A lysine right beside the N terminus stands out in this site on leukocyte cell-derived chemotaxin 2 from teleost fish: it places a positive charge at the start of a largely hydrophobic helix. The rest of the site is a patch of strands and loops.

Target sequence: MKTAILLLTVVLMECEMAKFGQLCSGNSSNRRRTGDNWGQGQYGASRTDHVHKGIDIVCNDGATVYAPFDVKLNGKVTVYTNPKKAAINDGINLSGEGLCFKLFYVKPDSYSGVVKKGQRIGTLLPMQSVYPGITSHVHVQMCDKSDPTKYF

Starting design, a 93-residue helical minibinder: QLITIITDIIDIIIAIILTLIVRRLRKLIAERKADRAQRRSNAEDNLKKSGDKGKGKELLKQVNKQNKKEEEEDEQLNKIIKIMKIIIIKLLQ

All structures and effects on binding described here are computed, not measured.

At the start, the binder's D8 and D11 form salt bridges with that lysine, the target's K2. Binder residues I12 and V22 in helix 1, with I88 and L92 in helix 2, cover the target's helix. Farther along helix 1, A34, A37, Q38 and S41 meet the strand and loop patch. Every substitution is made in the binder, on the best design so far.

## Variant 1

With R to V at position 23 and Q to N at position 38, predicted binding goes up. R23 hydrogen-bonds to the backbone of the target's L12 and lies against L12 and E16, whereas valine only grazes L12. The shorter amide at 38 stays against the target's N74 and C100 but gives up its hydrogen bond to N74. Binder R26 picks up target C15, and binder A34 loses target C100. These contacts do not readily explain the gain. Both substitutions are carried forward.

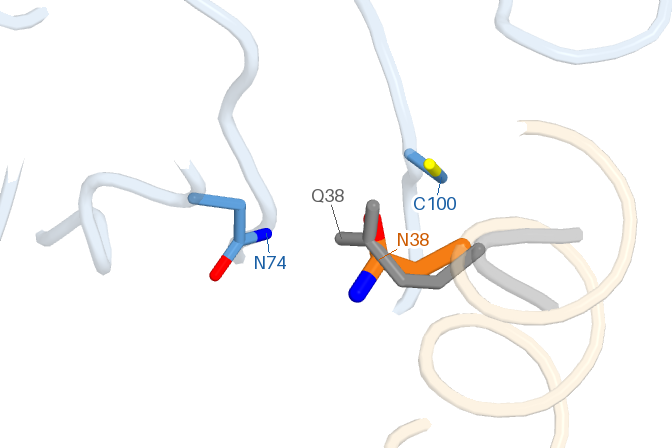
Q to N at position 38, with the old side chain in gray, the new one in orange, and the target's N74 and C100 in blue. Each close-up shows one of several predicted models, with close polar atoms joined by dashes; only those that persist from model to model count as bonds in the text.

## Variant 2

Between the best design so far and a variant with N to Q at position 38 and L to I at position 91, the better predicted binder is the existing design, which stays. Glutamine regains the hydrogen bond to the target's N74 but no longer nestles against it. Residue 91 bonds to the target's K2 through its own backbone either way, so suspicion falls on position 38. An added hydrogen bond need not improve an interface.

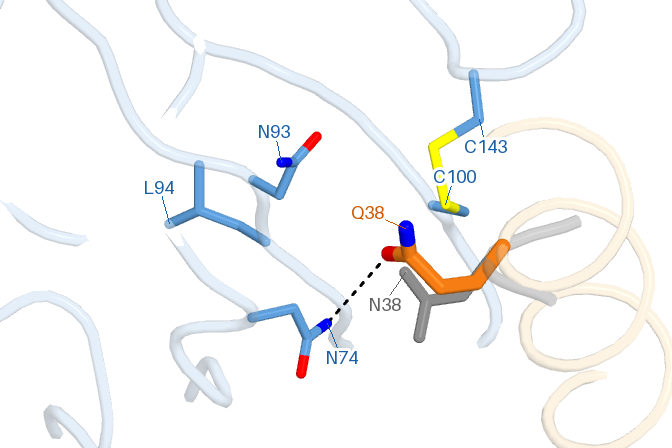
N to Q at position 38, near the target's N74, N93 and C100.

## Variant 3

The complex bearing A to R at position 34 and S to I at position 41 is predicted to be far looser than the best so far. The variant has no reliable placement on the target and is dropped. Beforehand, A34 sits against the target's G98 and L99, and S41 hydrogen-bonds to its K102. Arginine may not fit where a methyl group does, and isoleucine has no hydroxyl to offer the lysine.

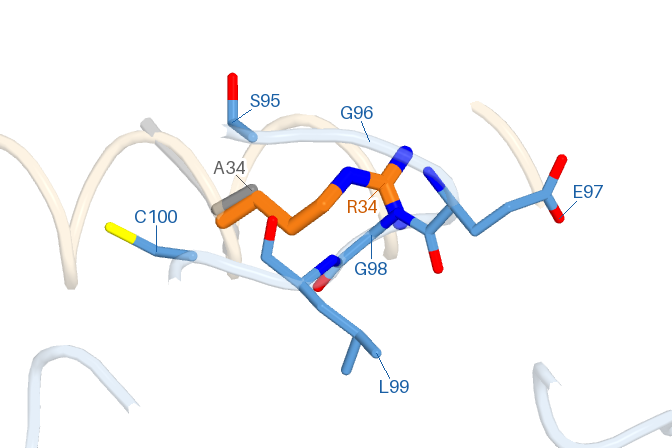
A to R at position 34, overlaid on the earlier design's pose beside the target's G98, L99 and C100.

## Variant 4

Next to the best design so far, a variant with A to Y at position 30, N to H at position 38 and S to W at position 41 is predicted to bind far worse. Rings replace small residues facing the target's G98, N74 and K102, respectively. Crowding is plausible, but without a trustworthy bound structure no single ring can be blamed. None is kept.

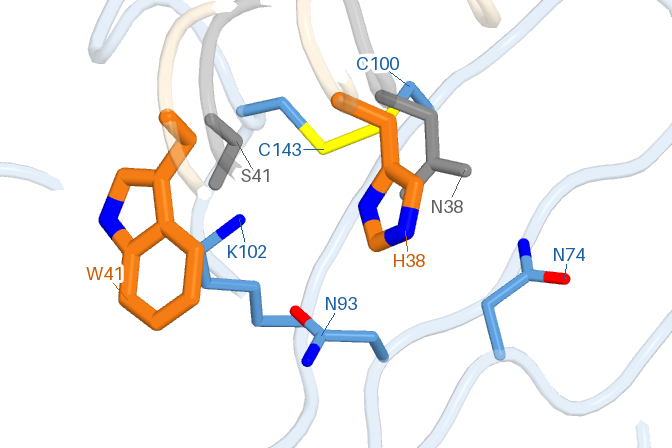
N to H at position 38 and S to W at position 41, with the target's N74, C100 and K102.

## Variant 5

A binder carrying I to S at position 88 and L to Y at position 91 about matches the best design so far in predicted binding, and is not adopted. I88 rests on the target's M13, while serine only brushes T9 and M13. Tyrosine preserves the backbone hydrogen bond to the target's K2, an interaction that needs no particular side chain. A new contact between binder I89 and target L6 may offset the loss at 88.

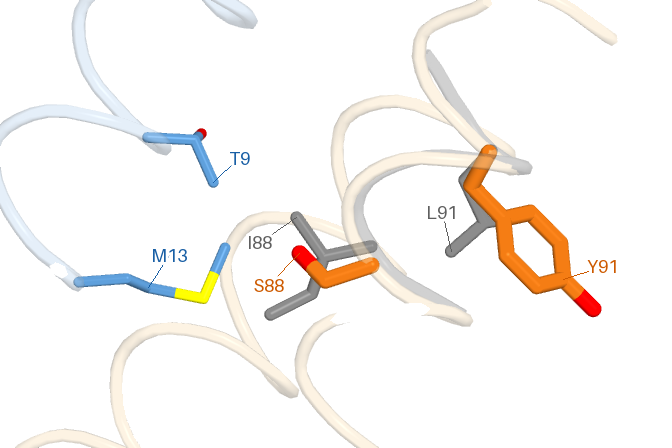
I to S at position 88 and L to Y at position 91, with the target's T9 and M13.

## Variant 6

If E to Q at position 44 and K to D at position 48 are applied, predicted binding stays roughly flat. Residue 44 makes no lasting contact in either form. Aspartate removes a positive charge close to the target's K145 but forms no interaction of its own, which suggests that the repulsion costs little. The design stays as it is.

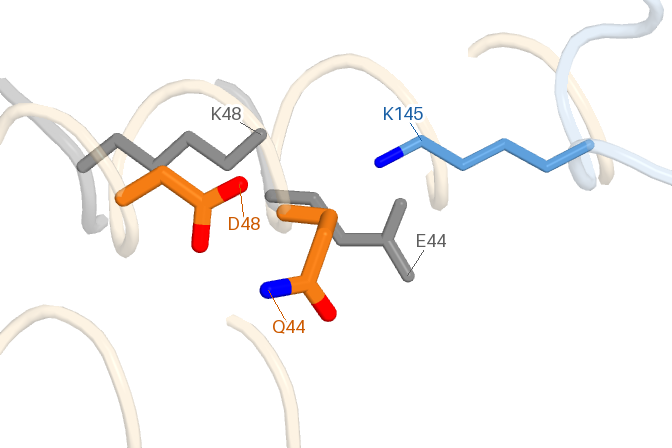
K to D at position 48 and E to Q at position 44, with the target's K145.

## Variant 7

Of the best design so far and a variant with N to K at position 42 and K to R at position 48, the variant is the better predicted binder. N42 has no steady partner, but the longer lysine donates a hydrogen bond to the backbone of the target's N74. Residue 48 trades its proximity to the target's K145 for a light touch on T78, and binder S41 now meets target C143. The new hydrogen bond is a plausible cause, though it is not tested alone. Both substitutions are kept.

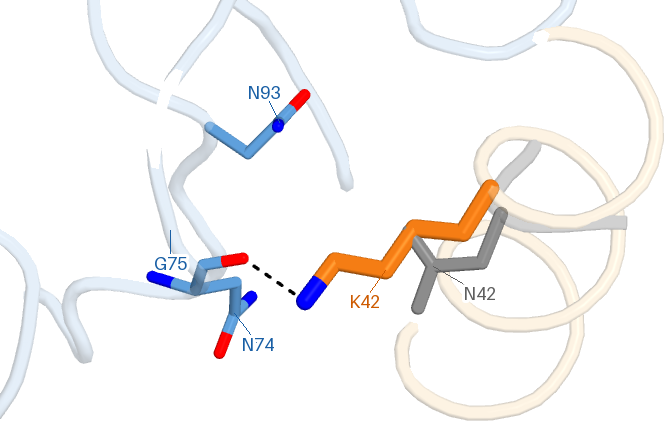
N to K at position 42, beside the target's N74, G75 and N93.

## Variant 8

With D to K at position 35, A to F at position 37 and N to Q at position 38, the complex is expected to be far looser than the best so far. No credible binding arrangement emerges, and the variant is discarded. D35 forms a salt bridge with the target's K72, so lysine could turn attraction into repulsion. Phenylalanine may also be too large for the place where A37 meets the target's C100.

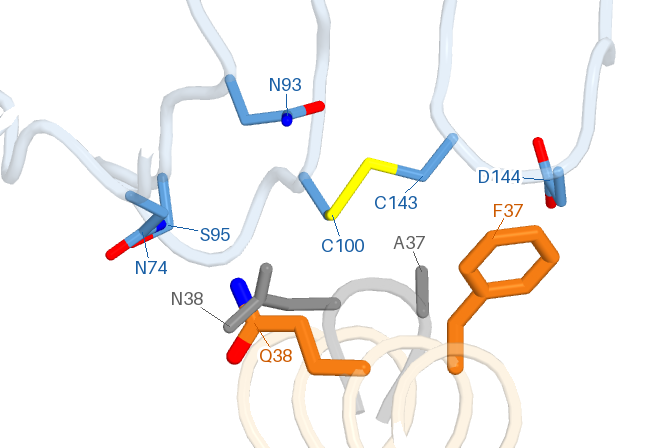
N to Q at position 38 and A to F at position 37, near the target's N74, C100 and C143.

## Variant 9

Compared with the best design so far, a variant with I to T at position 12, A to Y at position 30 and A to H at position 34 is predicted to bind far worse. Its position on the target is uncertain, and it is set aside. Threonine offers less hydrophobic surface than I12 lays against the target's M1, K2 and I5, while the rings may crowd the target around G98 and L99.

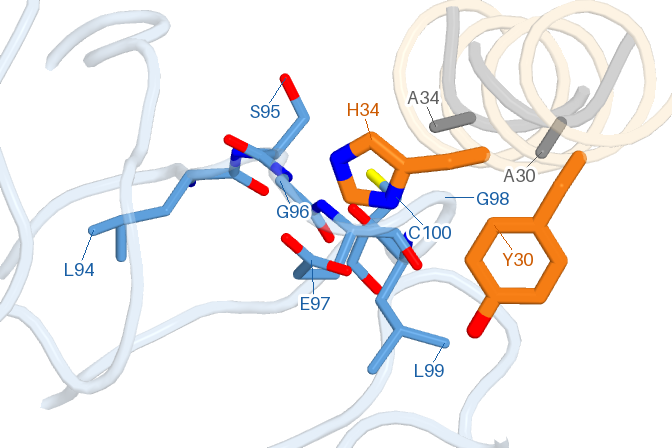
A to Y at position 30 and A to H at position 34, overlaid on the earlier design's pose near the target's G98 and L99.

## Variant 10

The binder with V to R at position 23 and S to A at position 50 performs about as well as the best design so far in predicted binding. Arginine recovers its hydrogen bond to the backbone of the target's L12, while binder S41 loses target C143. Loop residue 50 has no steady contact. This suggests that variant 1 owes more to N38 than to V23. Neither substitution is kept.

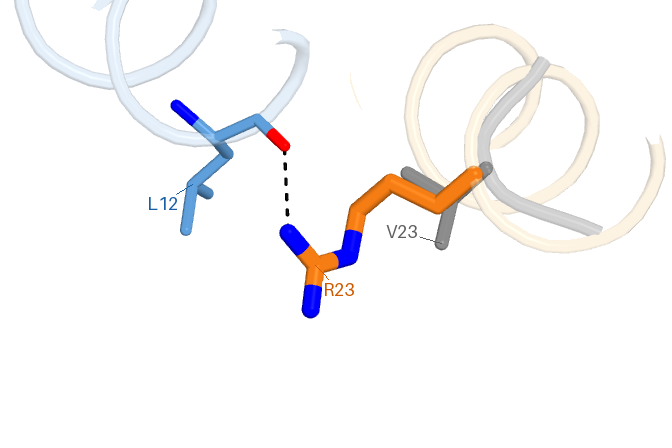
V to R at position 23, beside the target's L12.

## Variant 11

Applying V to L at position 22, A to L at position 30 and K to A at position 49 leaves predicted binding about level. L22 covers the target's M13 as valine does, L30 settles against its G98, and A49 gives up a faint contact with its T78. Position 30 apparently has room for more than alanine, but the design is left unchanged.

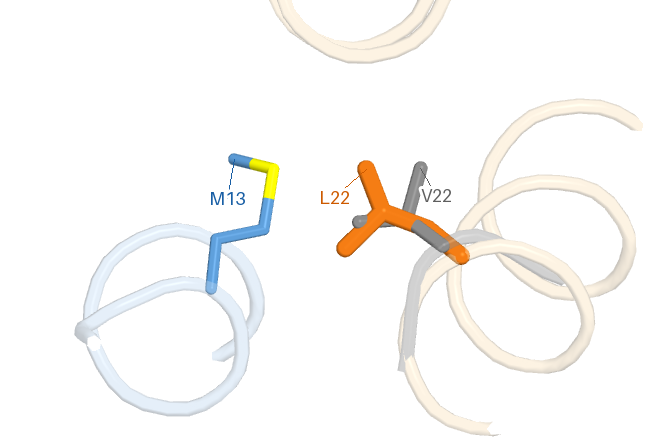
V to L at position 22, beside the target's M13.

## Variant 12

Between the best design so far and a variant with D to E at position 11 and L to Q at position 91, neither is predicted to bind clearly better. Glutamate keeps the salt bridge to the target's K2 with less close contact, so charge seems to matter more than length. Q91 loses the backbone hydrogen bond to that lysine at no evident cost. The variant is not retained.

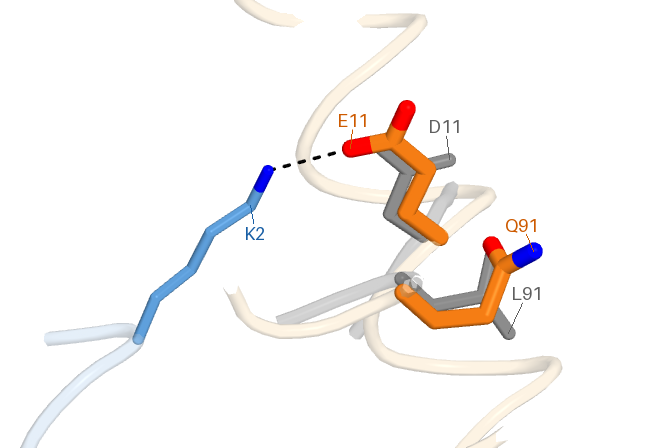
D to E at position 11 and L to Q at position 91, around the target's K2.

## Variant 13

The complex with V to I at position 22, A to T at position 30 and L to V at position 92 is predicted to be looser than the best so far. T30 meets the target's G98, but I22 slips off its M13, and the shorter V92 reaches its I5 without L6. Binder I12 and I88 also lose target K2 and M13, respectively. Thinner coverage of the target's helix probably explains the decline, and the variant is dropped.

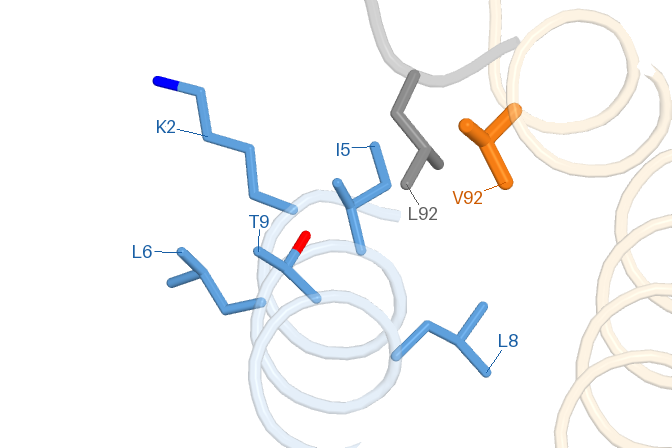
L to V at position 92, near the target's I5, L6 and T9.

## Variant 14

Next to the best design so far, a variant with G to K at position 51 and E to K at position 72 is predicted to bind about equally well. These loop and helix 2 positions make no steady target contact before or after, so the added positive charge seems to find no partner. Neither is carried forward.

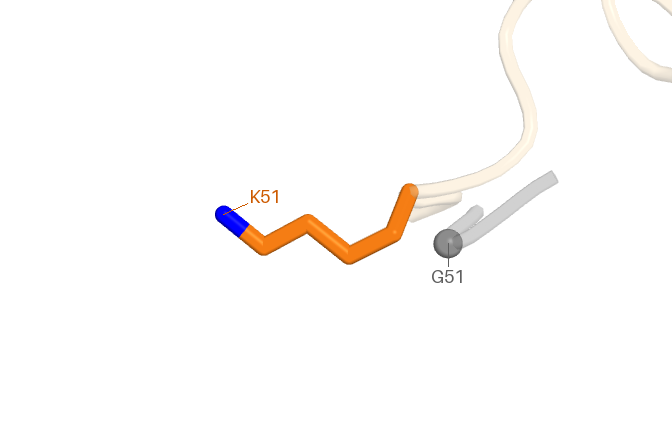
G to K at position 51, with no target residue near enough to draw.

## Variant 15

A binder carrying N to Q at position 38, K to N at position 42 and R to S at position 48 underperforms the best design so far in predicted binding. Q38 gains a hydrogen bond to the target's N74 and contact with C100. However, the shorter residues at 42 and 48 lose the target's N74 backbone and T78, and binder S41 leaves target C143. Reach toward this patch appears to matter, so N38, K42 and R48 stay.

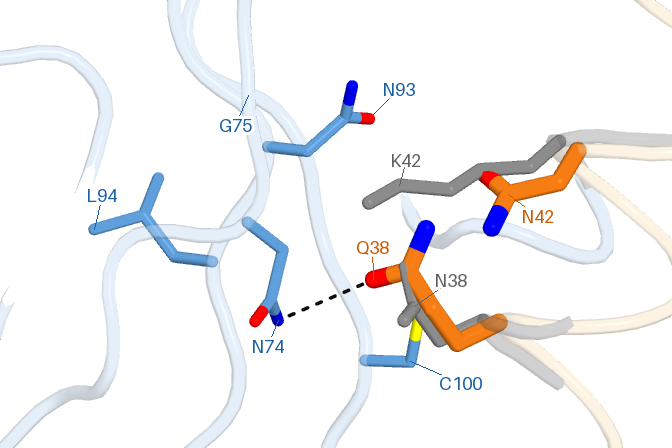
N to Q at position 38 and K to N at position 42, near the target's N74, G75 and C100.

## Variant 16

If A to Y at position 34 and A to L at position 37 are introduced, predicted binding falls steeply. The variant cannot be placed with confidence. The alanines lie against the target's G98, L99 and C100, where larger side chains probably hold helix 1 away from the surface. Both alanines remain.

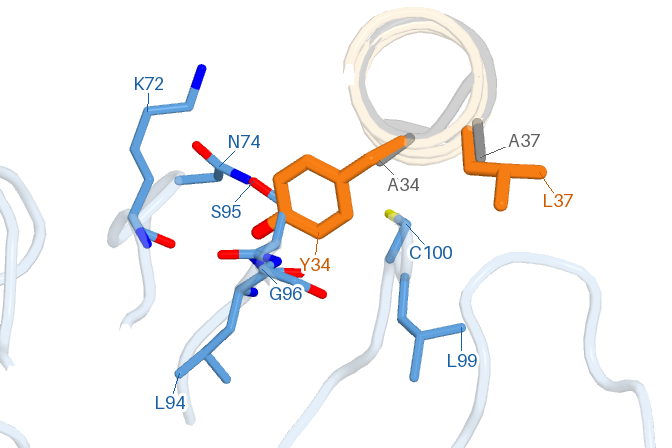
A to Y at position 34 and A to L at position 37, overlaid on the earlier design's pose near the target's L99 and C100.

## Variant 17

Of the best design so far and a variant with I to L at position 16, R to Q at position 26 and K to L at position 49, the prediction favors the variant. L16 reaches the target's I5, where isoleucine has no steady contact. Q26 keeps a hydrogen bond to the backbone of the target's M13, though it loses arginine's bond to L12 and its packing against M13. L49 turns a glancing touch on the target's T78 into close contact.

Elsewhere, binder V23 closes onto target L12 and M13, and binder R48 bonds to the backbone of target T78. The benefit may thus be spread across both parts of the site. All three substitutions are carried forward.

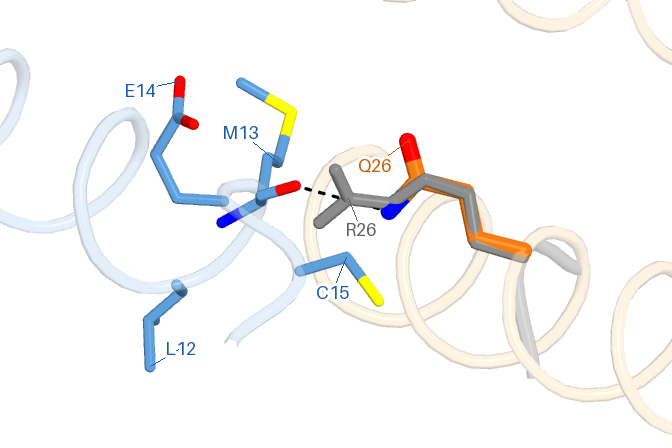
R to Q at position 26, beside the target's L12, M13, E14 and C15.

## Variant 18

The complex with V to R at position 23 and I to T at position 88 is predicted to be little different from the best so far. Arginine bonds to the backbone of the target's L12 but leaves M13, while threonine keeps the target's M13 and loses T9. Binder I89 and L92 gain contacts on the target's helix as binder L16 and T19 lose some, and these shifts may cancel. The variant is not adopted.

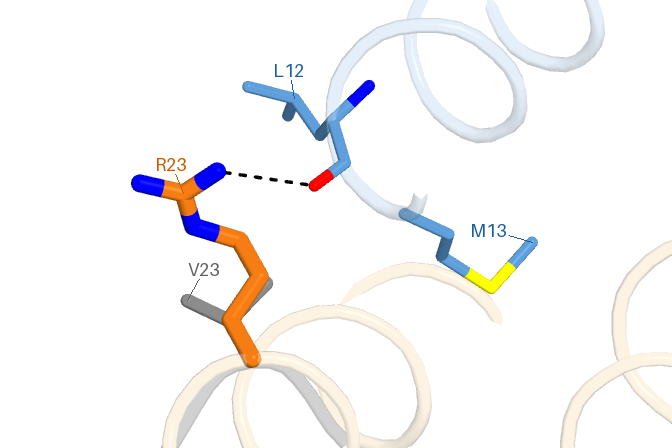
V to R at position 23, with the target's L12 and M13.

## What the target wants

The best design overall is variant 17, which also carries the substitutions of variants 1 and 7. Its interface is confidently modelled, and it is predicted to bind far better than the start.

Final sequence: QLITIITDIIDIIIALILTLIVVRLQKLIAERKADRANRRSKAEDNLRLSGDKGKGKELLKQVNKQNKKEEEEDEQLNKIIKIMKIIIIKLLQ

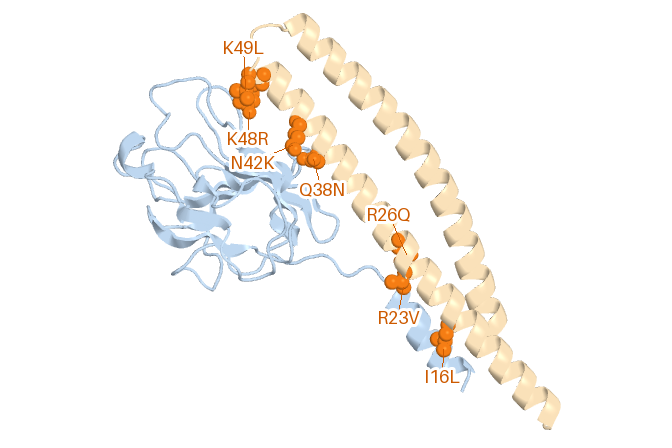
The whole final complex, with the target in pale blue, the binder in pale orange, and side chains that differ from the start as orange spheres.

Along the target's helix, the predictions favor acidic binder residues at 8 and 11 to pair with its K2. Aliphatic side chains at binder positions 12, 16, 22, 23, 88 and 92, helped by T19, cover the helix from M1 to M13, and binder Q26 bonds to its backbone. Positions 23, 88 and 91 tolerate varied chemistry, whereas the variant that shortens 92 and alters 22 and 30 loses ground.

At the strand and loop patch, the predictions favor a binder with alanine at 34 and 37, asparagine over glutamine at 38, and serine at 41. Around this close approach, binder D35 and D45 pair with target K72 and K102. Long hydrogen bond donors at 42 and 48 reach the target's backbone at N74, T78 and V79, and leucine at 49 rests against its T78.

Because the substitutions come in groups, these individual roles are inferences. The clearest thing to avoid is bulk where helix 1 runs closest to the patch: every variant with a large predicted loss puts a bigger side chain at binder position 34, 37 or 41.